The starting design is an 81-residue helical minibinder that rests its first and third helices, along with its tail, against a YCII-related domain-containing protein.

Target sequence: MQFLVIARDGDDHEALQRRLAAREAHLALVEQMAKAAQHLYAAALLNDAGNMIGSVMICEFPSRDELDAWLAQEPYVKGNVWKQIEVIPCQVGPAFLRAKEV

Starting design: SLSPEERERERAEIKRIIRILETLLKAIEKVKDKELRARLRRIAKDQISFLKKNPDANAKKEYNKLRKVQNSLSQALPEDP

The predicted pose of the binder on its target:
């Protein structure tokens, strides 16, 4: 099953430090998930000035329960980087599926 | 004019801003653009030096300056989803 995960950072003065403190662990997990084909797309959310304000992911898990278990261990969740998380089941259009090696 | 309690609260906020800036200096060193890295380092160090000499500075004004450093650093760091 594919899920759209929309996450928003905190808006307090220390939000950026929390993201920076958890960043290395988060990027290592995202790289691991991308190699396992469990993260199809990911991006930083930006405001109009180009500042990071959150994250978006399209990911694949067998069920919502397994996604929720994964989110509970996510470094940006554990580090209070993401203050709001919305999960919406989705289906990526065939033309936009992750490219395979030639 | 501020009460003694309000002044002490403002001084605590100035100390917090200094700590935040000192933490940001570590992340500023990860900025790849050499000229931007040097500019952000100078700005952060100058604000730290000013606040250490002026513990009664206006905390709201200094948070606004801090936010500008944070925004520039956020824009300059590699994309992370």
């Amino acid at each position: 099953m594919q899920f759209l995960v929309i996450a928003r950072d905190g808006d307090d003065h220390e939000a950026l430090q929390r993201r920076l403190a958890a960043r290395e662990a988060h990027l290592a997990l995202v790289e691991q998930m991308a190699k396992a084909a469990q993260h199809l797309y990911a991006a930083a959310l930006l405001n109009d000035a180009g500042n990071m304000i959150g994250s978006v992911m399209i990911c694949e898990f067998p069920s919502r329960d397994e996604l929720d278990a994964w989110l509970a261990q996510e470094p940006y969740v554990k580090g209070n980087v993401w203050k709001q998380i919305e999960v919406i089941p989705c289906q990526v259009g065939p033309a936009f599926l992750r490219a395979k090696e030639v | 004019s501020l009460s003694p309690e309000e002044r002490e609260r403002e001084r605590a906020e100035i100390k917090r801003i200094i700590r935040i800036l000192e933490t940001l200096l570590k992340a500023i060193e990860k900025v790849k653009d050499k000229e931007l890295r040097a500019r952000l380092r100078r700005i952060a160090k100058d604000q730290i030096s000013f606040l250490k000499k002026n513990p009664d500075a206006n905390a709201k004004k200094e948070y606004n300056k801090l936010r500008k450093v944070q925004n520039s650093l956020s824009q300059a760091l590699p994309e992370d989803p």

On binder helix 1, I20 and T23 lie against target Q17. On helix 3, Y63 and Q70 meet target H13, while N71, S74 and Q75 line the target loop from A49 to M52. In the tail, D80 forms salt bridges with target R19 and R23. Every structure and outcome here is a computed prediction, not a laboratory measurement. Each mutant is compared with the working design, the best one so far.

Binder P78, in helix 3, makes a backbone hydrogen bond to target R23. Is P78K predicted to raise, lower or preserve binding? It preserves it, and the working design stands. K78 trades that bond for contact with target L46, apparently an even exchange.

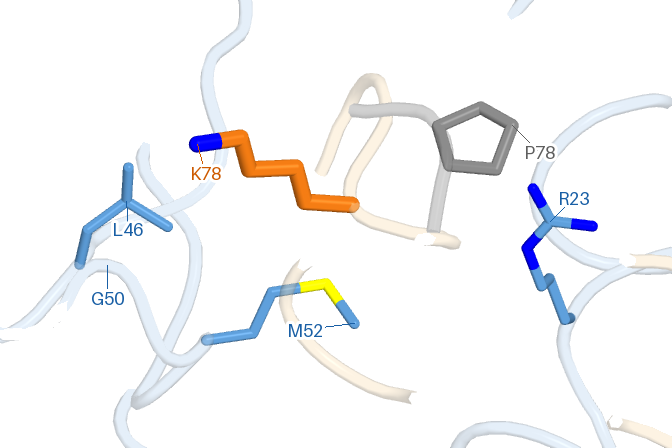
P78K with target R23, L46, G50 and M52, the old side chain in gray, the new in orange and target residues in blue. Throughout, dashed lines are the polar contacts of just the one model drawn; the text counts only contacts that most of the models share.

In binder helix 1, R16 grazes target E14 and A27 grazes target L20. Do R16N and A27F together compromise recognition of the target? No, predicted recognition improves, and this becomes the working design. N16 has no lasting contact, while F27 lies against target L20 and A21, and binder L73 also reaches L20. Covering this hydrophobic patch probably helps, though the mutant does not separate the two edits.

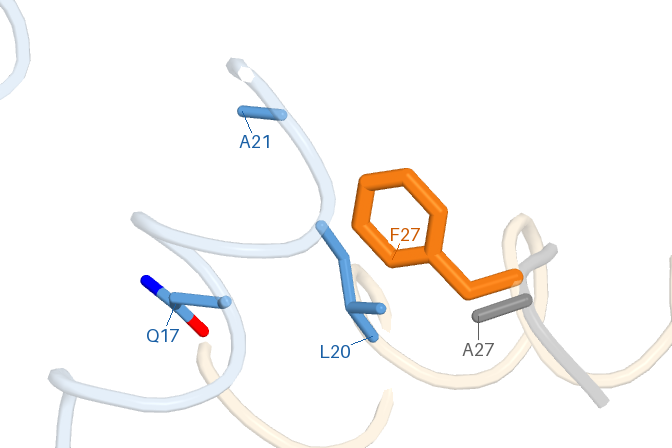
A27F with target Q17, L20 and A21.

Binder S74, in helix 3, touches target L16 and hydrogen-bonds to the backbone of target M52. Does S74I make the binder stickier? No, it is predicted to be far less sticky. I74 touches both residues but has no hydroxyl for the bond, and binder N71 and Q75 also lose hydrogen bonds to the target loop. The branched side chain probably disturbs a close polar fit.

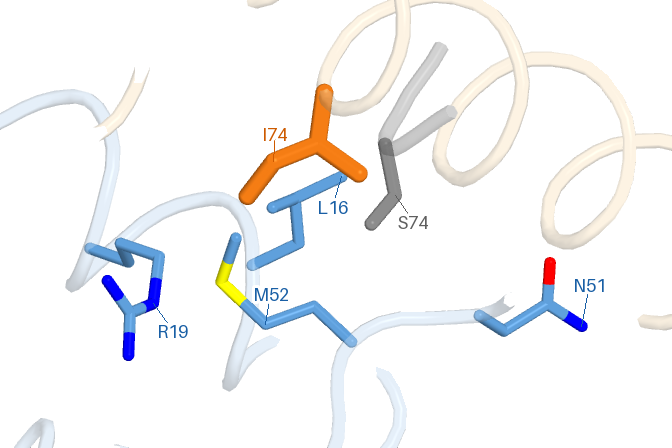
S74I with target L16, R19, N51 and M52.

Binder Y63, in helix 3, leans on target H13. Would Y63D be a gain or a loss for binding? A predicted loss. D63 still touches H13 and even hydrogen-bonds to it, which suggests that a broad ring against the histidine is worth more than the added bond.

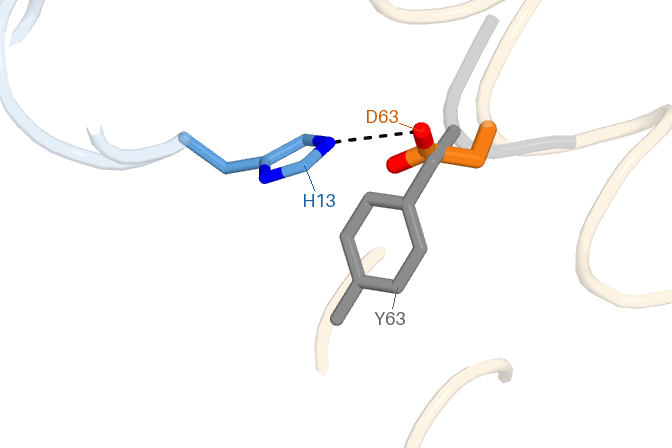
Y63D with target H13.

Binder R19, in helix 1, forms a salt bridge with target E14. Does R19H raise, lower or preserve modelled binding? It preserves it, and the edit is not kept. H19 makes no persistent contact, so the bridge seems to contribute little.

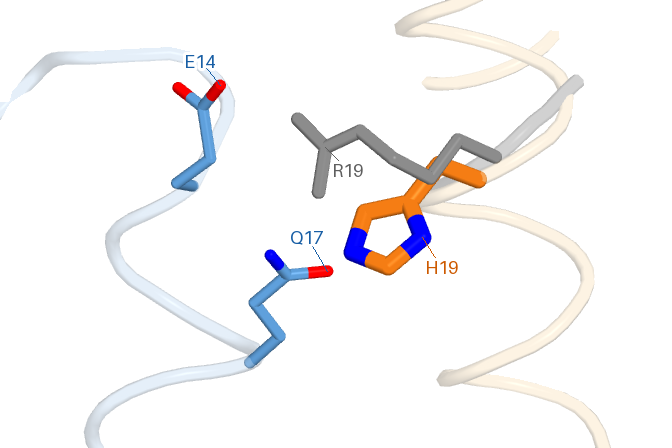
R19H with target E14 and Q17.

Binder S74 sits against target L16, bonded to the M52 backbone. Does S74V compromise recognition? Yes, predicted recognition suffers. V74 keeps the L16 contact but loses the bond, and binder N71 and Q75 lose contacts with the target loop. Valine also lacks a hydroxyl, and its smaller size may explain why it costs less than isoleucine.

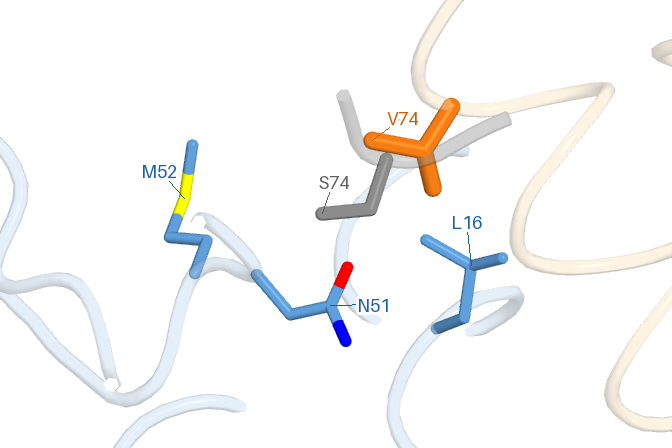
S74V with target L16, N51 and M52.

Binder F27 covers target L20 and A21. Does F27V make the binder stickier? No, far less sticky in the prediction. V27 reaches only L20, and binder L73 and L77 both lose their hold on that residue. The ring appears to support a hydrophobic cluster spanning both binder helices.

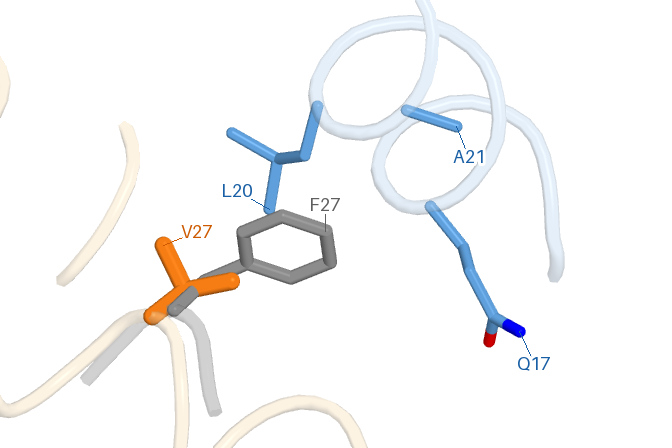
F27V with target Q17, L20 and A21.

Binder R19 pairs with target E14, and L73, in helix 3, rests on target L16 and L20. Would R19K with L73R be a gain or a loss for binding? A large predicted loss. The mutant cannot be placed reliably on the target, so its contacts are unknown. A charge in the hydrophobic cluster is a plausible cause, but neither edit is tested alone.

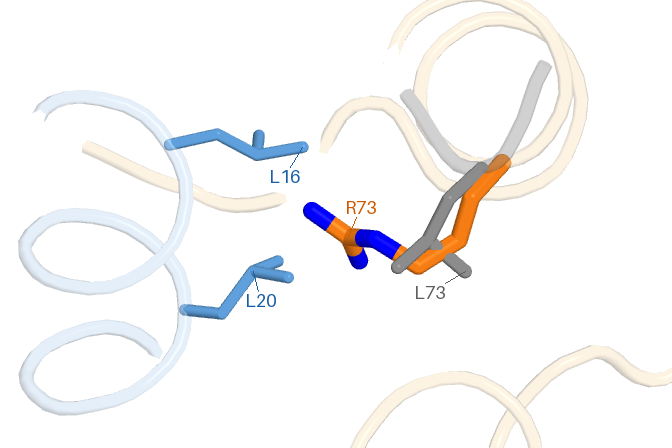
L73R with target L16 and L20, the mutant laid onto the earlier design's pose.

In the binder's tail, D80 forms salt bridges with target R19 and R23, touches target L27 and hydrogen-bonds to target Y76. Is D80E expected to raise, lower or preserve binding? It preserves it, and D80 stays. E80 retains only the L27 contact, suggesting that these polar links are dispensable.

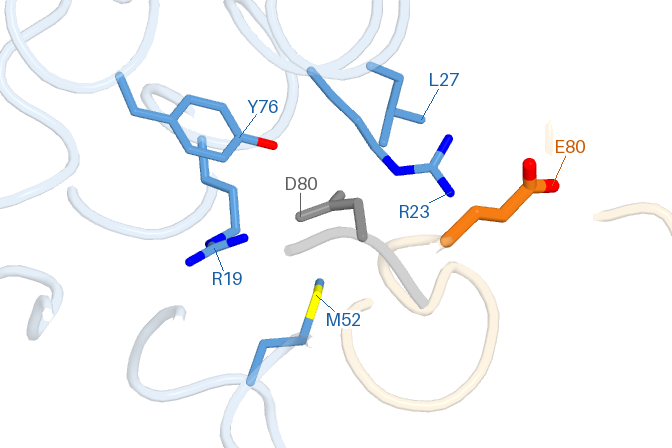
D80E with target R19, R23, L27, M52 and Y76.

In binder helix 3, Q70 hydrogen-bonds to the backbone of target H13 and touches L16, while P78 meets target R23. Do Q70N and P78S compromise recognition? Yes, predicted recognition is severely compromised, and no dependable binding arrangement emerges. The shorter asparagine may fall short of the H13 backbone, although its effect cannot be separated from that of P78S.

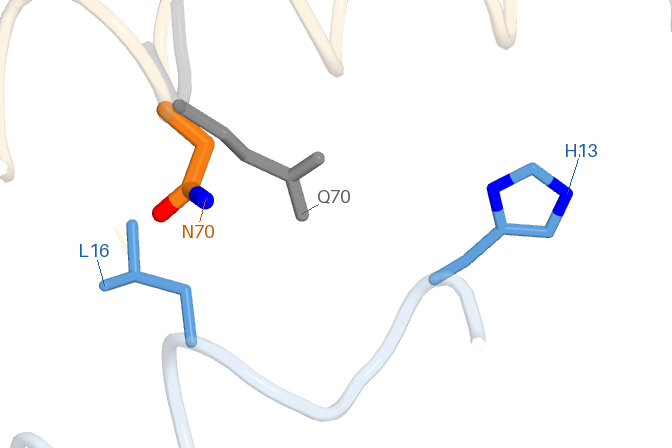
Q70N with target H13 and L16, the mutant laid onto the earlier design's pose.

Binder L73 lies across target L16 and L20. Does L73Q make the binder stickier? No, it is modelled as less sticky. Q73 only brushes L20, and a polar amide is probably a poor partner for these leucines.

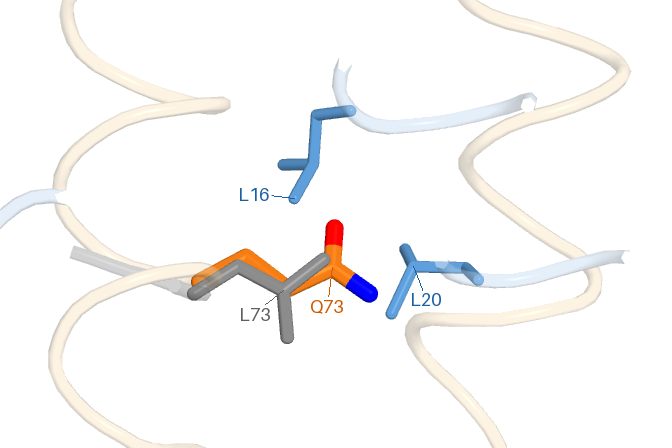
L73Q with target L16 and L20.

One turn along helix 3, binder L77 touches target L20. Would L77Y be a gain or a loss for binding? A predicted gain, and the edit joins the working design. Y77 keeps L20 and extends to target R23. The ring likely covers more of the target helix, as arginine's long side chain offers a useful surface for aromatics.

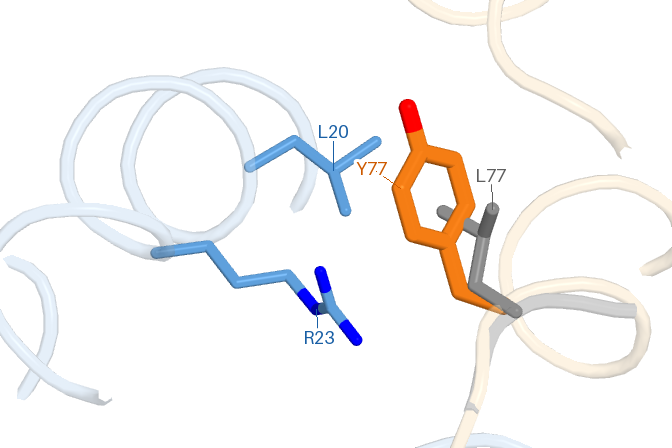
L77Y with target L20 and R23.

Binder Y63 still rests against target H13. Does Y63T raise, lower or preserve predicted binding? It lowers it. T63 remains in contact with H13, and binder D80 gains a backbone hydrogen bond to target R19, so the contacts alone do not explain the drop. As with aspartate, a small side chain may be unable to replace the ring's surface.

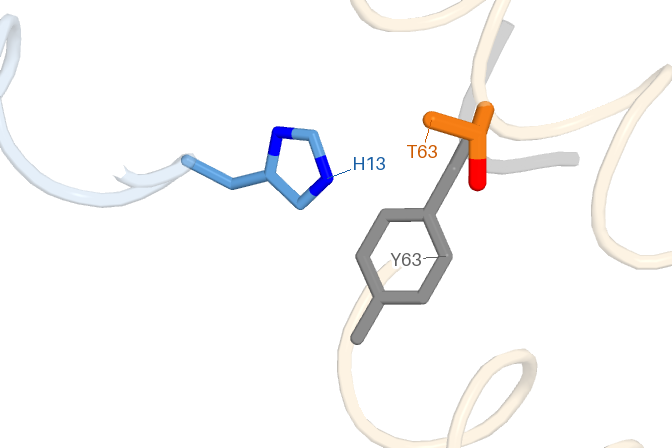
Y63T with target H13.

Binder E35, in helix 2, has no regular contact with the target. Does E35K compromise recognition? No, computed recognition is essentially unaffected, and the edit is left out. K35 finds no partner either, which probably explains why the charge reversal is tolerated.

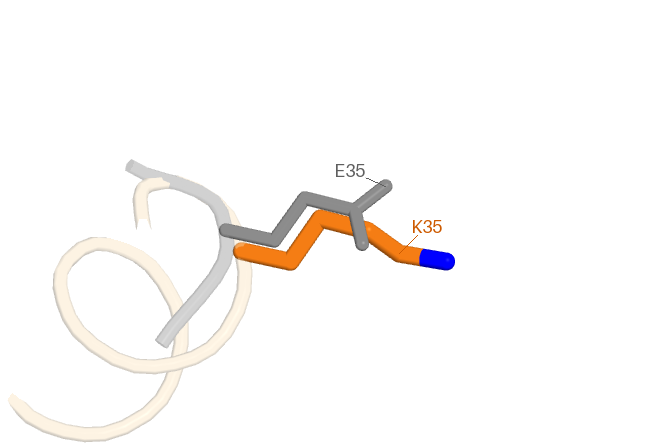
E35K, with no target residue near enough to draw.

At the tip of the binder's tail, P81 touches target V30, A42 and A43 and makes a backbone hydrogen bond to target S55. Does P81A make the binder stickier? No, it is predicted to be about equally sticky, so P81 stays. A81 keeps A42 and A43, loses V30 and bonds to target H26 instead. The tail seems able to settle in more than one way.

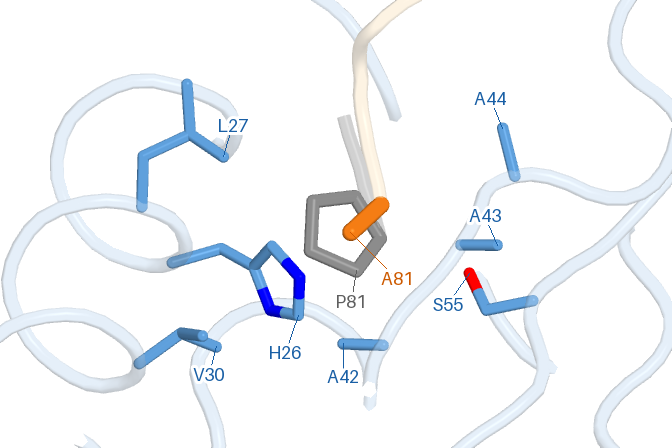
P81A with target H26, V30, A42, A43 and S55 among the residues drawn.

Binder P78 has its backbone hydrogen bond to target R23. Would P78A be a gain or a loss for binding? A predicted gain, and the edit is kept. A78 gives up that bond and nestles against target M52, while binder S74 and Q75 gain packing with target N51. Alanine suits a helix better than proline, but so does lysine, which brought no gain in the starting design. The small side chain's fit against M52 may therefore matter too.

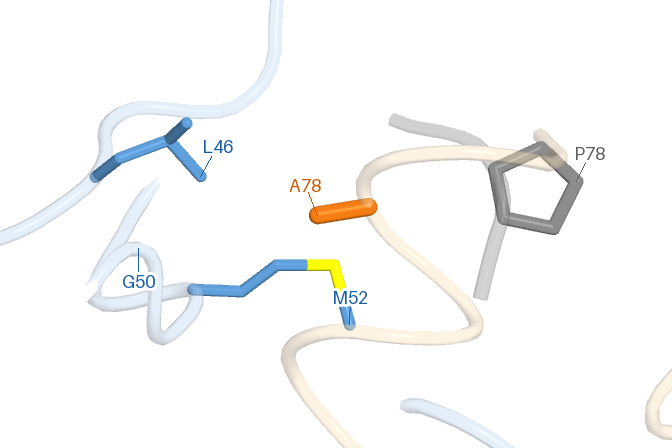
P78A with target L46, G50 and M52, the old binder laid onto the new pose.

The best design of the series carries R16N, A27F, L77Y and P78A. Its interface is confidently modelled, and it is predicted to bind far better than the start.

Final design: SLSPEERERERAEIKNIIRILETLLKFIEKVKDKELRARLRRIAKDQISFLKKNPDANAKKEYNKLRKVQNSLSQAYAEDP

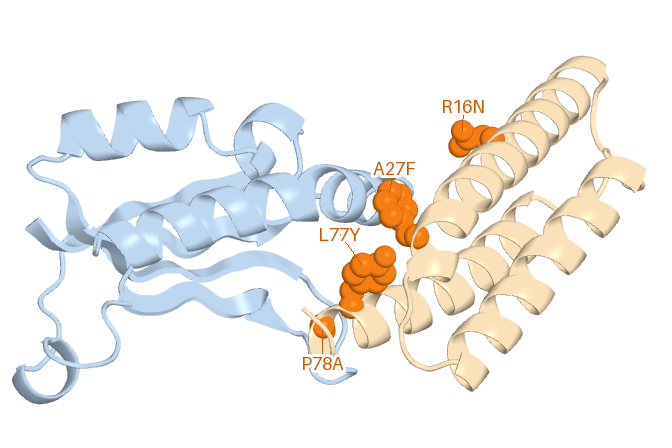
The whole final complex, with the target in pale blue, the binder in pale orange and side chains that differ from the start as orange spheres.

Against this target, the predictions favor hydrophobic cover for the helix bearing L16, L20, A21 and R23, supplied by aromatic rings at binder positions 27 and 77 and a leucine at 73. They also favor tyrosine at binder position 63 against target H13. Beside the target loop from A49 to M52, they prefer small binder residues, a hydrogen-bonding serine at 74 and an alanine at 78. Binder Q70, N71 and Q75 supply further hydrogen bonds, though none is tested alone.

Binder positions 19, 35, 80 and 81 tolerate the substitutions tried, even where salt bridges disappear. The changes to avoid, by these predictions, are shrinking the rings at 27 or 63, making 73 polar, and putting a branched hydrophobic side chain at 74.